# Fitting a nanobody to the β-sheet face of a thioesterase

How does a protein grip a sheet whose surface is partly oily and partly charged? This site on a thioesterase from Actinomycetota offers strands bearing aliphatic, aromatic and histidine side chains, with an arginine and an acidic loop alongside. A binder has to cover nonpolar surface while compensating any polar group that it takes away from water.

The target sequence: MGELAERMGVLWHVLTPEHSVASMPVEGNRQPVGLLHGGAHVVLAESMGSMAANLHAGQDRLAMGIEINASHSRSVRSGFVIATCDALHLGSTLATHEIVIRDEEGHRLSTVRMTNIIREAR

The starting nanobody: QVQLVESGGGMVQPGGSLRLSCAASGFTLSDYSTSWVRRAPGKGPEWVSTIALFMAGINYADSVKGRFTISRDNAKNTLYLQMNSLKPEDTALYYCAAIDESGYKIHWGQGTQVTVSS

Here is the predicted structure of the unmutated complex.
Amino acid sequence: MGELAERMGVLWHVLTPEHSVASMPVEGNRQPVGLLHGGAHVVLAESMGSMAANLHAGQDRLAMGIEINASHSRSVRSGFVIATCDALHLGSTLATHEIVIRDEEGHRLSTVRMTNIIREAR
Amino acid sequence: QVQLVESGGGMVQPGGSLRLSCAASGFTLSDYSTSWVRRAPGKGPEWVSTIALFMAGINYADSVKGRFTISRDNAKNTLYLQMNSLKPEDTALYYCAAIDESGYKIHWGQGTQVTVSS
Repeated sequence: MGELAERMGVLWHVLTPEHSVASMPVEGNRQPVGLLHGGAHVVLAESMGSMAANLHAGQDRLAMGIEINASHSRSVRSGFVIATCDALHLGSTLATHEIVIRDEEGHRLSTVRMTNIIREAR
Repeated sequence: QVQLVESGGGMVQPGGSLRLSCAASGFTLSDYSTSWVRRAPGKGPEWVSTIALFMAGINYADSVKGRFTISRDNAKNTLYLQMNSLKPEDTALYYCAAIDESGYKIHWGQGTQVTVSS
């Protein structure tokens, strides 16, 4: 999970190599005018994409993030957000995931794509 | 219709024990990540414990580790929280919550009150 994600209140709900679900509170993660910080979406998504890629890589390899992009399309002021992470490509060298973050009612808030490079662990 | 109903709260002395129950209807609880969340007077929600799905496992907040145990009885479709060695700071309204594998929404119960005081 990582120290930053723990401080932000990220919780795993589903974790498999192909699909994961995590939540994060809006409380404690707001930008100055009271909306969930756009960067908080990115930290949540990066945590999920990194975990998924490392599950794919296995114990003798490492996945390292090389690219992430996010588009924020709706704001939220309170409650929790729920993110889903699904594989777009699981290769021997590259893994690409899509992470979609929604409010408690299922409205899409952010769409993230992340690419990890997979290397031998020494 | 998805429904979660908490019970088992009450008043207890410091050092005592309580077991909370959350009965689920309208869905199979074992298909969901299920959590206990509490709200102390004047404070925001504090996560307590989760039985998550697949590799995510069972997790506890540091403040309750070693004292609280989350469990589930699939035949009764009920989530439990065994609370031992209770402290005044455990006083709160305790809610259960459920998120299914799709991750689209959170289902909340209405809560059960736990009061720890002399």

All structures and outcomes here are model predictions, and experiments might tell a different story. Residues are numbered sequentially along each chain, without an antibody numbering scheme.

At the start, the nanobody's CDR2 lies along the target strand around His13, which CDR1 also touches. CDR3 stretches from target Val14 to Arg102 and Glu104, and the framework meets target Leu11 and Phe80. Every mutation is in the binder, and each candidate is made from and compared with the working design, the best sequence so far.

## p.Ser33Arg

Would you expect p.Ser33Arg to help this binder engage the target? No, it is predicted to hinder engagement severely. Ser33 in CDR1 rests against target His13 and hydrogen-bonds to it. With arginine, no reliable binding arrangement emerges, plausibly because a long, charged side chain cannot fit where a small hydroxyl sits. Serine stays.

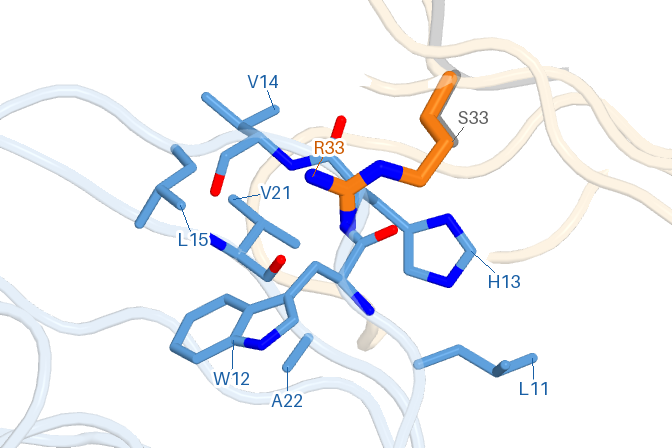
The p.Ser33Arg candidate on the earlier pose, with the old side chain gray, the new one orange, and target residues including His13 and Val21 blue. These views use one predicted model apiece and draw its polar contacts as dashes; the discussion ignores those that don't recur across predictions.

## p.Gly103Leu

Hypothetically, would p.Gly103Leu make binding worse or better? Far worse, by prediction. Gly103 in CDR3 only grazes target Val21, Ile82 and Thr84. Those neighbours might seem to invite a hydrophobic side chain, yet the leucine candidate cannot be placed with confidence. There may be too little room, or the loop may need glycine's backbone freedom.

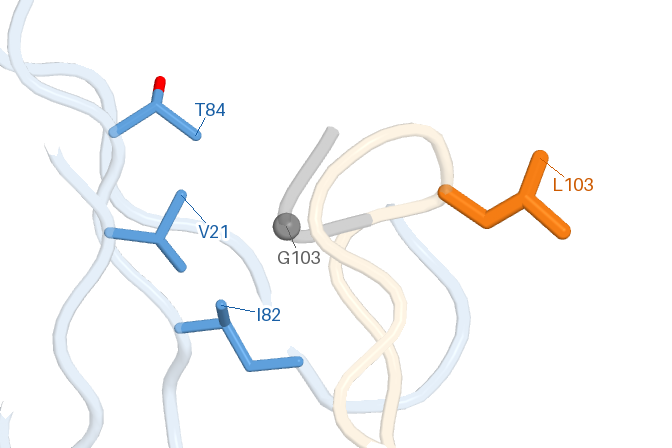
The p.Gly103Leu candidate on the earlier pose, beside target Val21, Ile82 and Thr84.

## p.Ser33Tyr

Is p.Ser33Tyr likely to strengthen binding? No, predicted binding is much weaker. Serine's hydrogen bond to target His13 gives way to a complex with no dependable geometry. Tyrosine also has a hydroxyl, but carries it at the far end of a ring, so the same functional group is probably out of position.

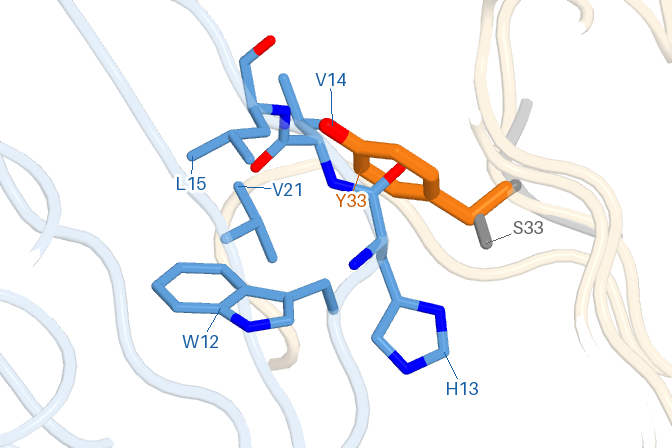
The p.Ser33Tyr candidate on the earlier pose, with target Trp12 through Leu15 and Val21.

## p.Tyr104Glu

Should we expect p.Tyr104Glu to help engagement? Yes, it is predicted to help. Tyr104 in CDR3 lies against target Arg102 and hydrogen-bonds to it, whereas glutamate only brushes target Arg102, Asp103 and Gly106. Lighter contact does not itself explain a gain. Attraction between the carboxylate and the arginine may contribute, though no salt bridge is established. Glu104 enters the working design.

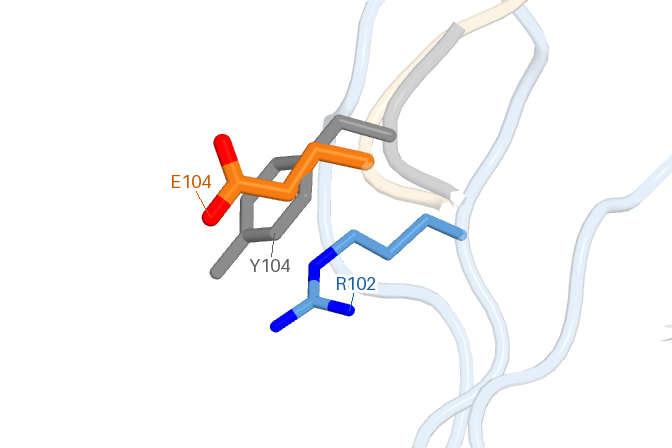
The p.Tyr104Glu mutation beside target Arg102.

## p.Lys105Met

Would p.Lys105Met make this a worse binder or a better one? Worse, in the model. Lys105 in CDR3 leans on target Glu105, while methionine finds no lasting partner. The nanobody shifts, and its Trp108 loses a hydrogen bond to target Glu104. Methionine has much of lysine's length without its charge, suggesting that the charge helps hold CDR3 at the acidic loop. We keep lysine.

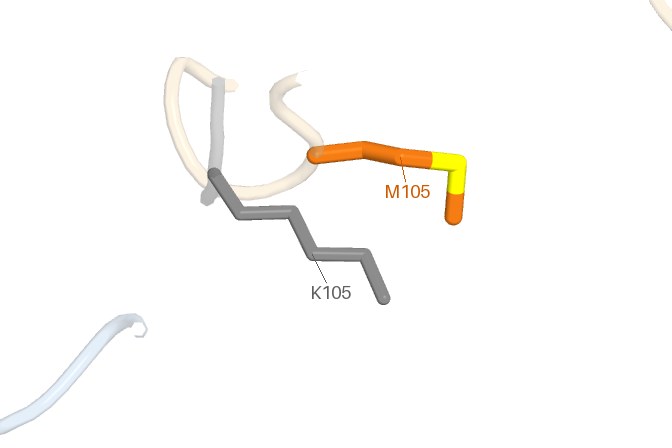
The site of p.Lys105Met, with the previous binder laid onto the new pose.

## p.Ser33Asp

Is p.Ser33Asp likely to tighten binding? No, it is expected to weaken it greatly. Where serine gives a defined contact with target His13, aspartate yields no trustworthy complex. Even this short side chain adds bulk and a charge that is costly to bury. Together with arginine and tyrosine, it points to a snug space suited to something small and neutral.

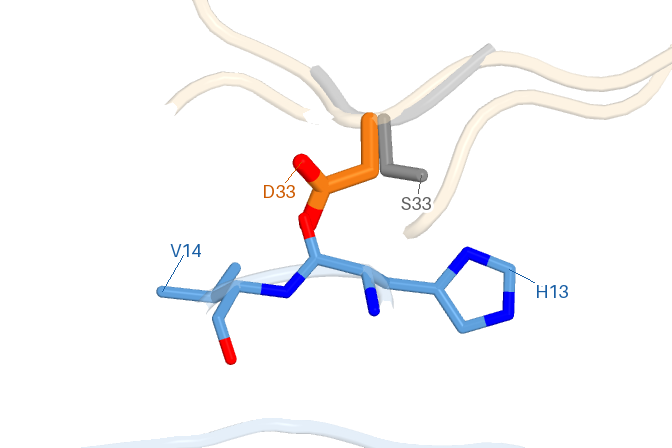
The p.Ser33Asp candidate on the earlier pose, near target His13 and Val14.

## p.Gly103Asp

Would you expect p.Gly103Asp to aid engagement? No, the prediction is that it hinders it. Glycine's faint contact with target Val21, Ile82 and Thr84 disappears, aspartate has no consistent partner, and the binder sits differently. Since both a nonpolar and a charged replacement fare worse, having no side chain may be what matters here.

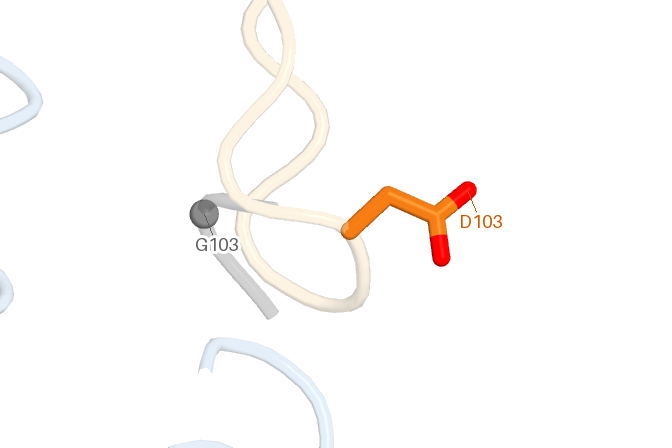
The site of p.Gly103Asp, with the previous binder laid onto the new pose.

## p.Ile106Gln

Would binding be worse or better with p.Ile106Gln? Much worse, as computed. Ile106 in CDR3 nestles against target Ile82 and Glu104, and its backbone hydrogen-bonds to that of Glu104. Glutamine leaves the binder's placement uncertain. It could in principle make the same backbone bond, so the likelier trouble is a polar amide replacing branched hydrocarbon beside target Ile82.

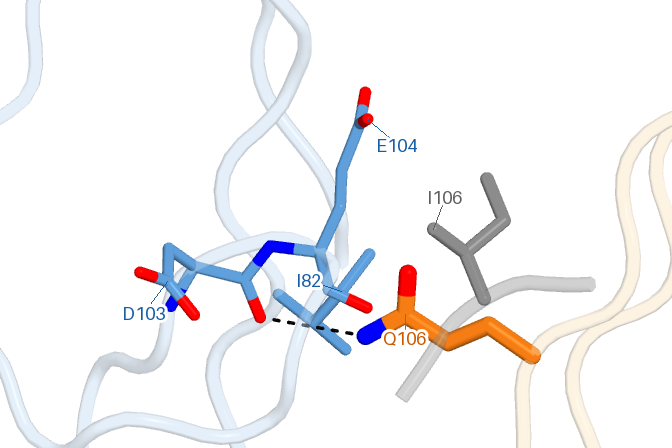
The p.Ile106Gln mutation with target Ile82, Asp103 and Glu104.

## p.Ile99Gln

Is p.Ile99Gln likely to strengthen binding? No, modelled binding falls sharply. Ile99 in CDR3 contacts both His13 and Ile82 of the target, spanning separate strands. The glutamine candidate has no convincing docked position. Its amide presumably gives up water without finding replacement hydrogen bonds, a cost that isoleucine avoids.

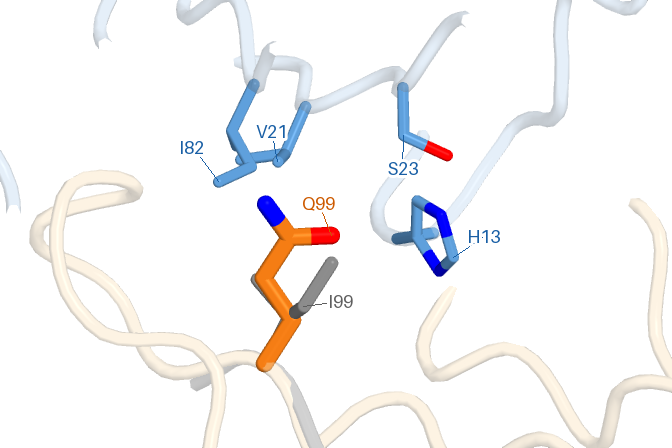
The p.Ile99Gln candidate on the earlier pose, among target His13, Val21, Ser23 and Ile82.

## p.Leu53Pro

Do you expect p.Leu53Pro to help the binder engage? No, it is predicted to be a major hindrance. Leu53 in CDR2 covers target Val14 and forms a main-chain hydrogen bond with target His13. With proline, no reliable complex appears. Proline lacks an amide hydrogen and restricts backbone angles, either of which could upset this pairing. Leucine stays.

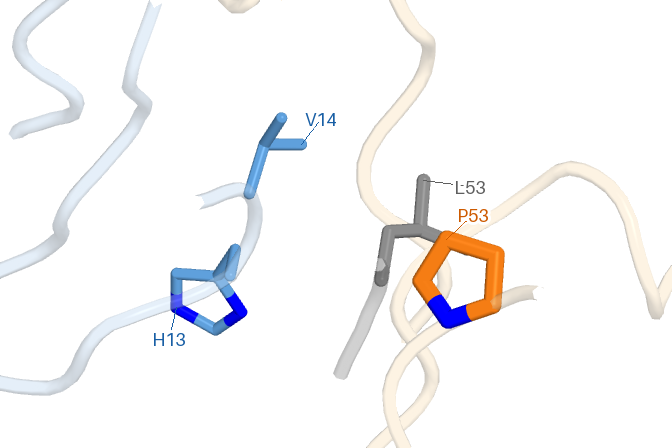
The p.Leu53Pro candidate on the earlier pose, against target His13 and Val14.

## p.Asp100Ser

Hypothetically, would p.Asp100Ser make binding worse or better? Better, the model predicts. At this CDR3 position, aspartate and serine alike merely skim target Val14, so the contacts do not explain the gain. Removing a charge near nonpolar surface is one possible reason. The working design now carries Ser100 along with Glu104.

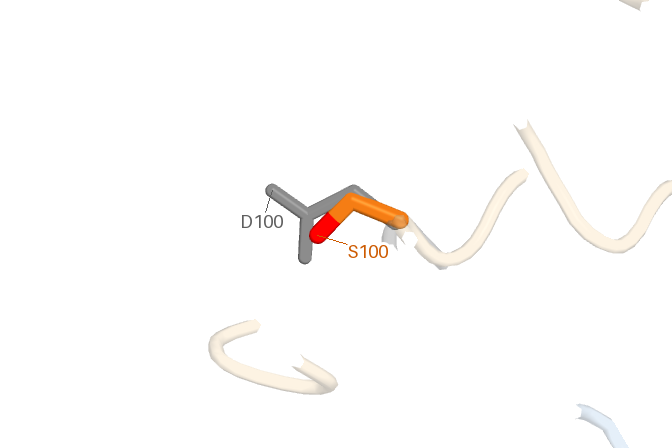
The old and new side chains of p.Asp100Ser.

## p.Leu53Pro with Ser100 present

Is p.Leu53Pro likely to strengthen binding in this background? No, predicted binding is again far weaker. Leucine still pairs with the backbone of target His13 and touches Val14, and proline again leaves the complex unresolved. A change in CDR3 apparently does nothing to relax the demands on CDR2.

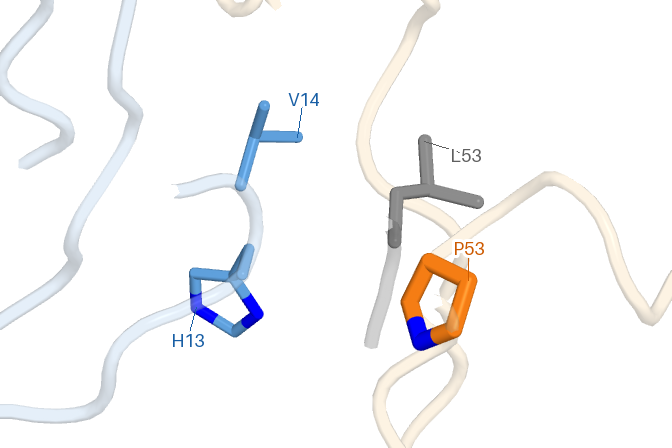
The p.Leu53Pro mutation beside target His13 and Val14.

## p.Ala56Asp

Would you expect p.Ala56Asp to help this binder engage the target? Yes, modelled engagement improves. Ala56 in CDR2 touches target Trp12, whereas aspartate keeps no regular contact.

Other binder residues change partners. Phe54 leaves target Thr16 and gains Trp12 and His13, Met55 loses its packing and backbone hydrogen bond with target Leu15, and framework Val37 meets target Phe80. Aspartate's preference for water may encourage a loop arrangement that seats Phe54 better, making the benefit indirect. Asp56 joins the working design.

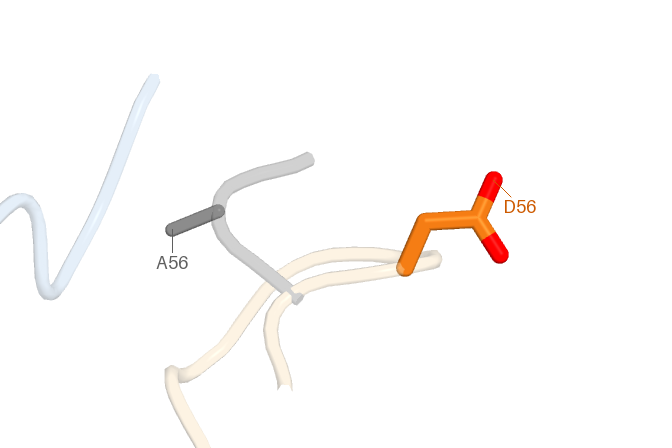
The site of p.Ala56Asp, with the previous binder laid onto the new pose.

## p.Lys105Tyr

Would p.Lys105Tyr leave binding worse or better? Far worse, by prediction. Tyrosine does not maintain lysine's contact with target Glu105, and the binder moves. Target Glu104 loses its packing and backbone bond with binder Ile106, as well as its hydrogen bond with binder Trp108. As with methionine, removing the positive charge seems to loosen the neighbouring stretch too. Lysine remains.

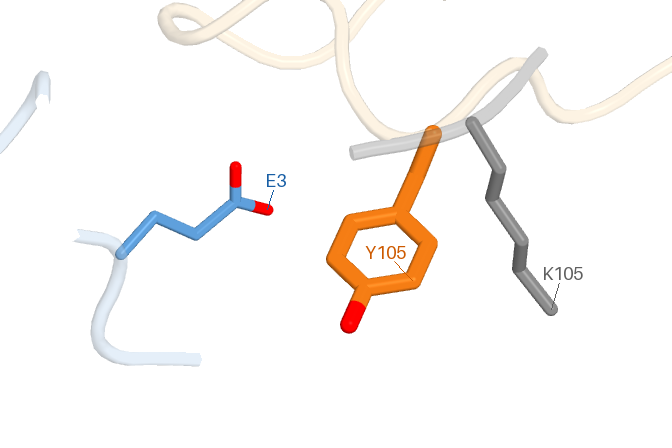
The site of p.Lys105Tyr and target Glu3, with the previous binder laid onto the new pose.

## p.Phe54Gly

Is p.Phe54Gly likely to improve affinity? No, a large loss is predicted. Phe54 in CDR2 now lies along target Trp12, His13, Val14 and Leu15, and the glycine candidate cannot be positioned reliably. Losing the ring removes a broad nonpolar surface and probably also makes the loop more flexible.

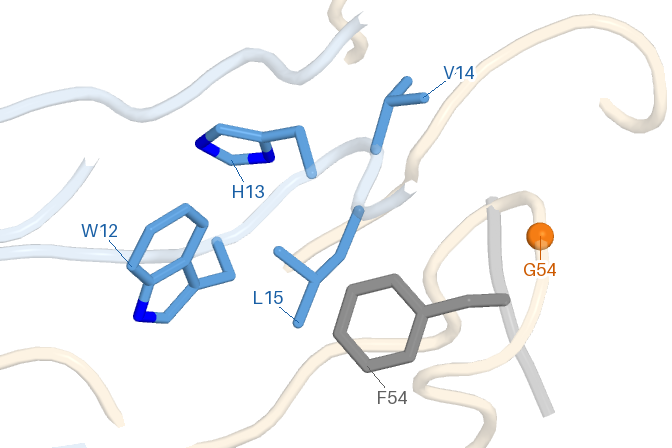
The p.Phe54Gly mutation along target Trp12, His13, Val14 and Leu15.

## p.Phe54Tyr

Should we expect p.Phe54Tyr to aid engagement? No, it is computed to hinder it greatly. Tyrosine keeps target Val14 but exchanges Trp12, His13 and Leu15 for Thr16. Binder Leu53 gains a backbone hydrogen bond with target Leu15, and binder Met55 picks up target Leu15 and Leu55, yet these additions do not compensate. The extra hydroxyl may be incompatible with the place that phenylalanine occupies, and Phe54 stays.

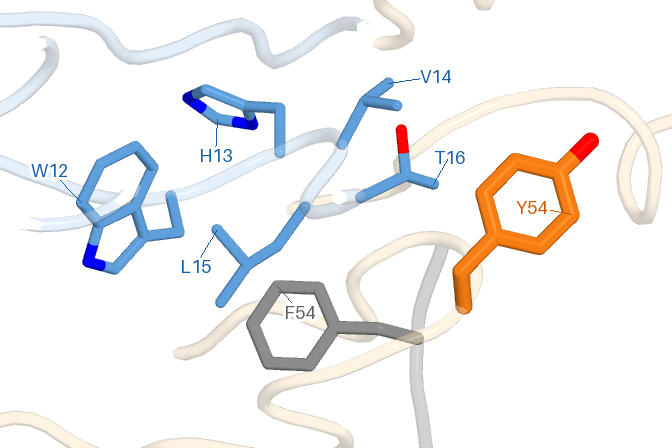
The p.Phe54Tyr mutation with target Trp12 through Thr16.

## p.Ala52Val

Hypothetically, would p.Ala52Val make this binder worse or better? Much worse, according to the prediction. Ala52 in CDR2 sits against target His13, and valine gives no credible bound arrangement. Both residues are nonpolar, so crowding by valine's branched side chain is the natural inference.

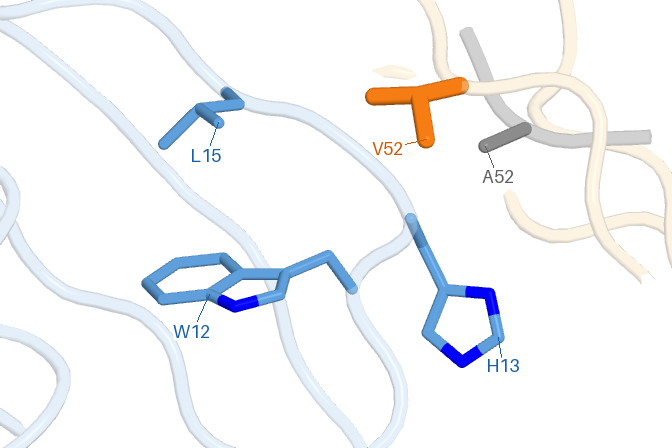
The p.Ala52Val mutation near target Trp12, His13 and Leu15.

## p.Ser33Arg with Asp56, Ser100 and Glu104 present

Is p.Ser33Arg likely to strengthen binding in this setting? No, it is again predicted to weaken it drastically. Serine still touches and hydrogen-bonds to target His13, while arginine leaves the binder without a well-defined position. The mutations carried forward appear to have opened no extra room here.

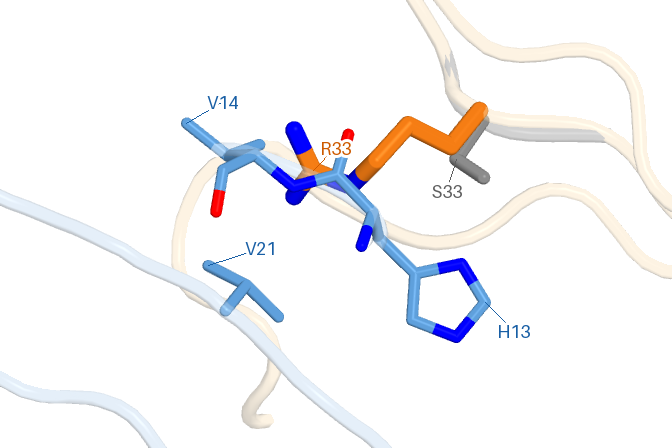
The p.Ser33Arg candidate on the earlier pose, beside target His13, Val14 and Val21.

## The resulting design

The best design overall is p.Ala56Asp + p.Asp100Ser + p.Tyr104Glu. It is predicted to bind far better than the start, and its interface is modelled with confidence.

Its sequence: QVQLVESGGGMVQPGGSLRLSCAASGFTLSDYSTSWVRRAPGKGPEWVSTIALFMDGINYADSVKGRFTISRDNAKNTLYLQMNSLKPEDTALYYCAAISESGEKIHWGQGTQVTVSS

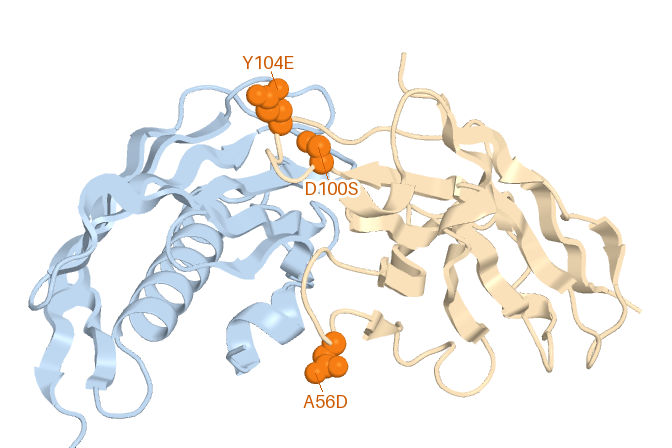
The whole complex, with the target pale blue, the binder pale orange, and the side chains of p.Ala56Asp + p.Asp100Ser + p.Tyr104Glu as orange spheres.

## What this target wants from a binder

The predictions favour a close fit around target His13, supplied by a small hydroxyl at binder position 33, a methyl at 52 and a branched hydrocarbon at 99. Along the same strand, they favour binder Leu53, with its backbone free to pair, and an unsubstituted phenyl ring at 54. The framework adds Trp47 against target Leu11, and Val37, Pro45 and Trp108 against target Phe80, although no candidate tests these positions.

In CDR3, the preferences are glycine at 103, a positive side chain at 105 facing target Glu105, and a nonpolar one at 106 against target Ile82. Binder positions 56, 100 and 104 do better with aspartate, serine and glutamate respectively, even though these residues make little or no direct contact.

The predictions argue against added bulk at binder positions 33, 52 and 103, polar amides at 99 and 106, proline at 53, removing or hydroxylating the ring at 54, and neutralising 105. Where this interface fits closely, even a chemically modest substitution can carry a large predicted cost.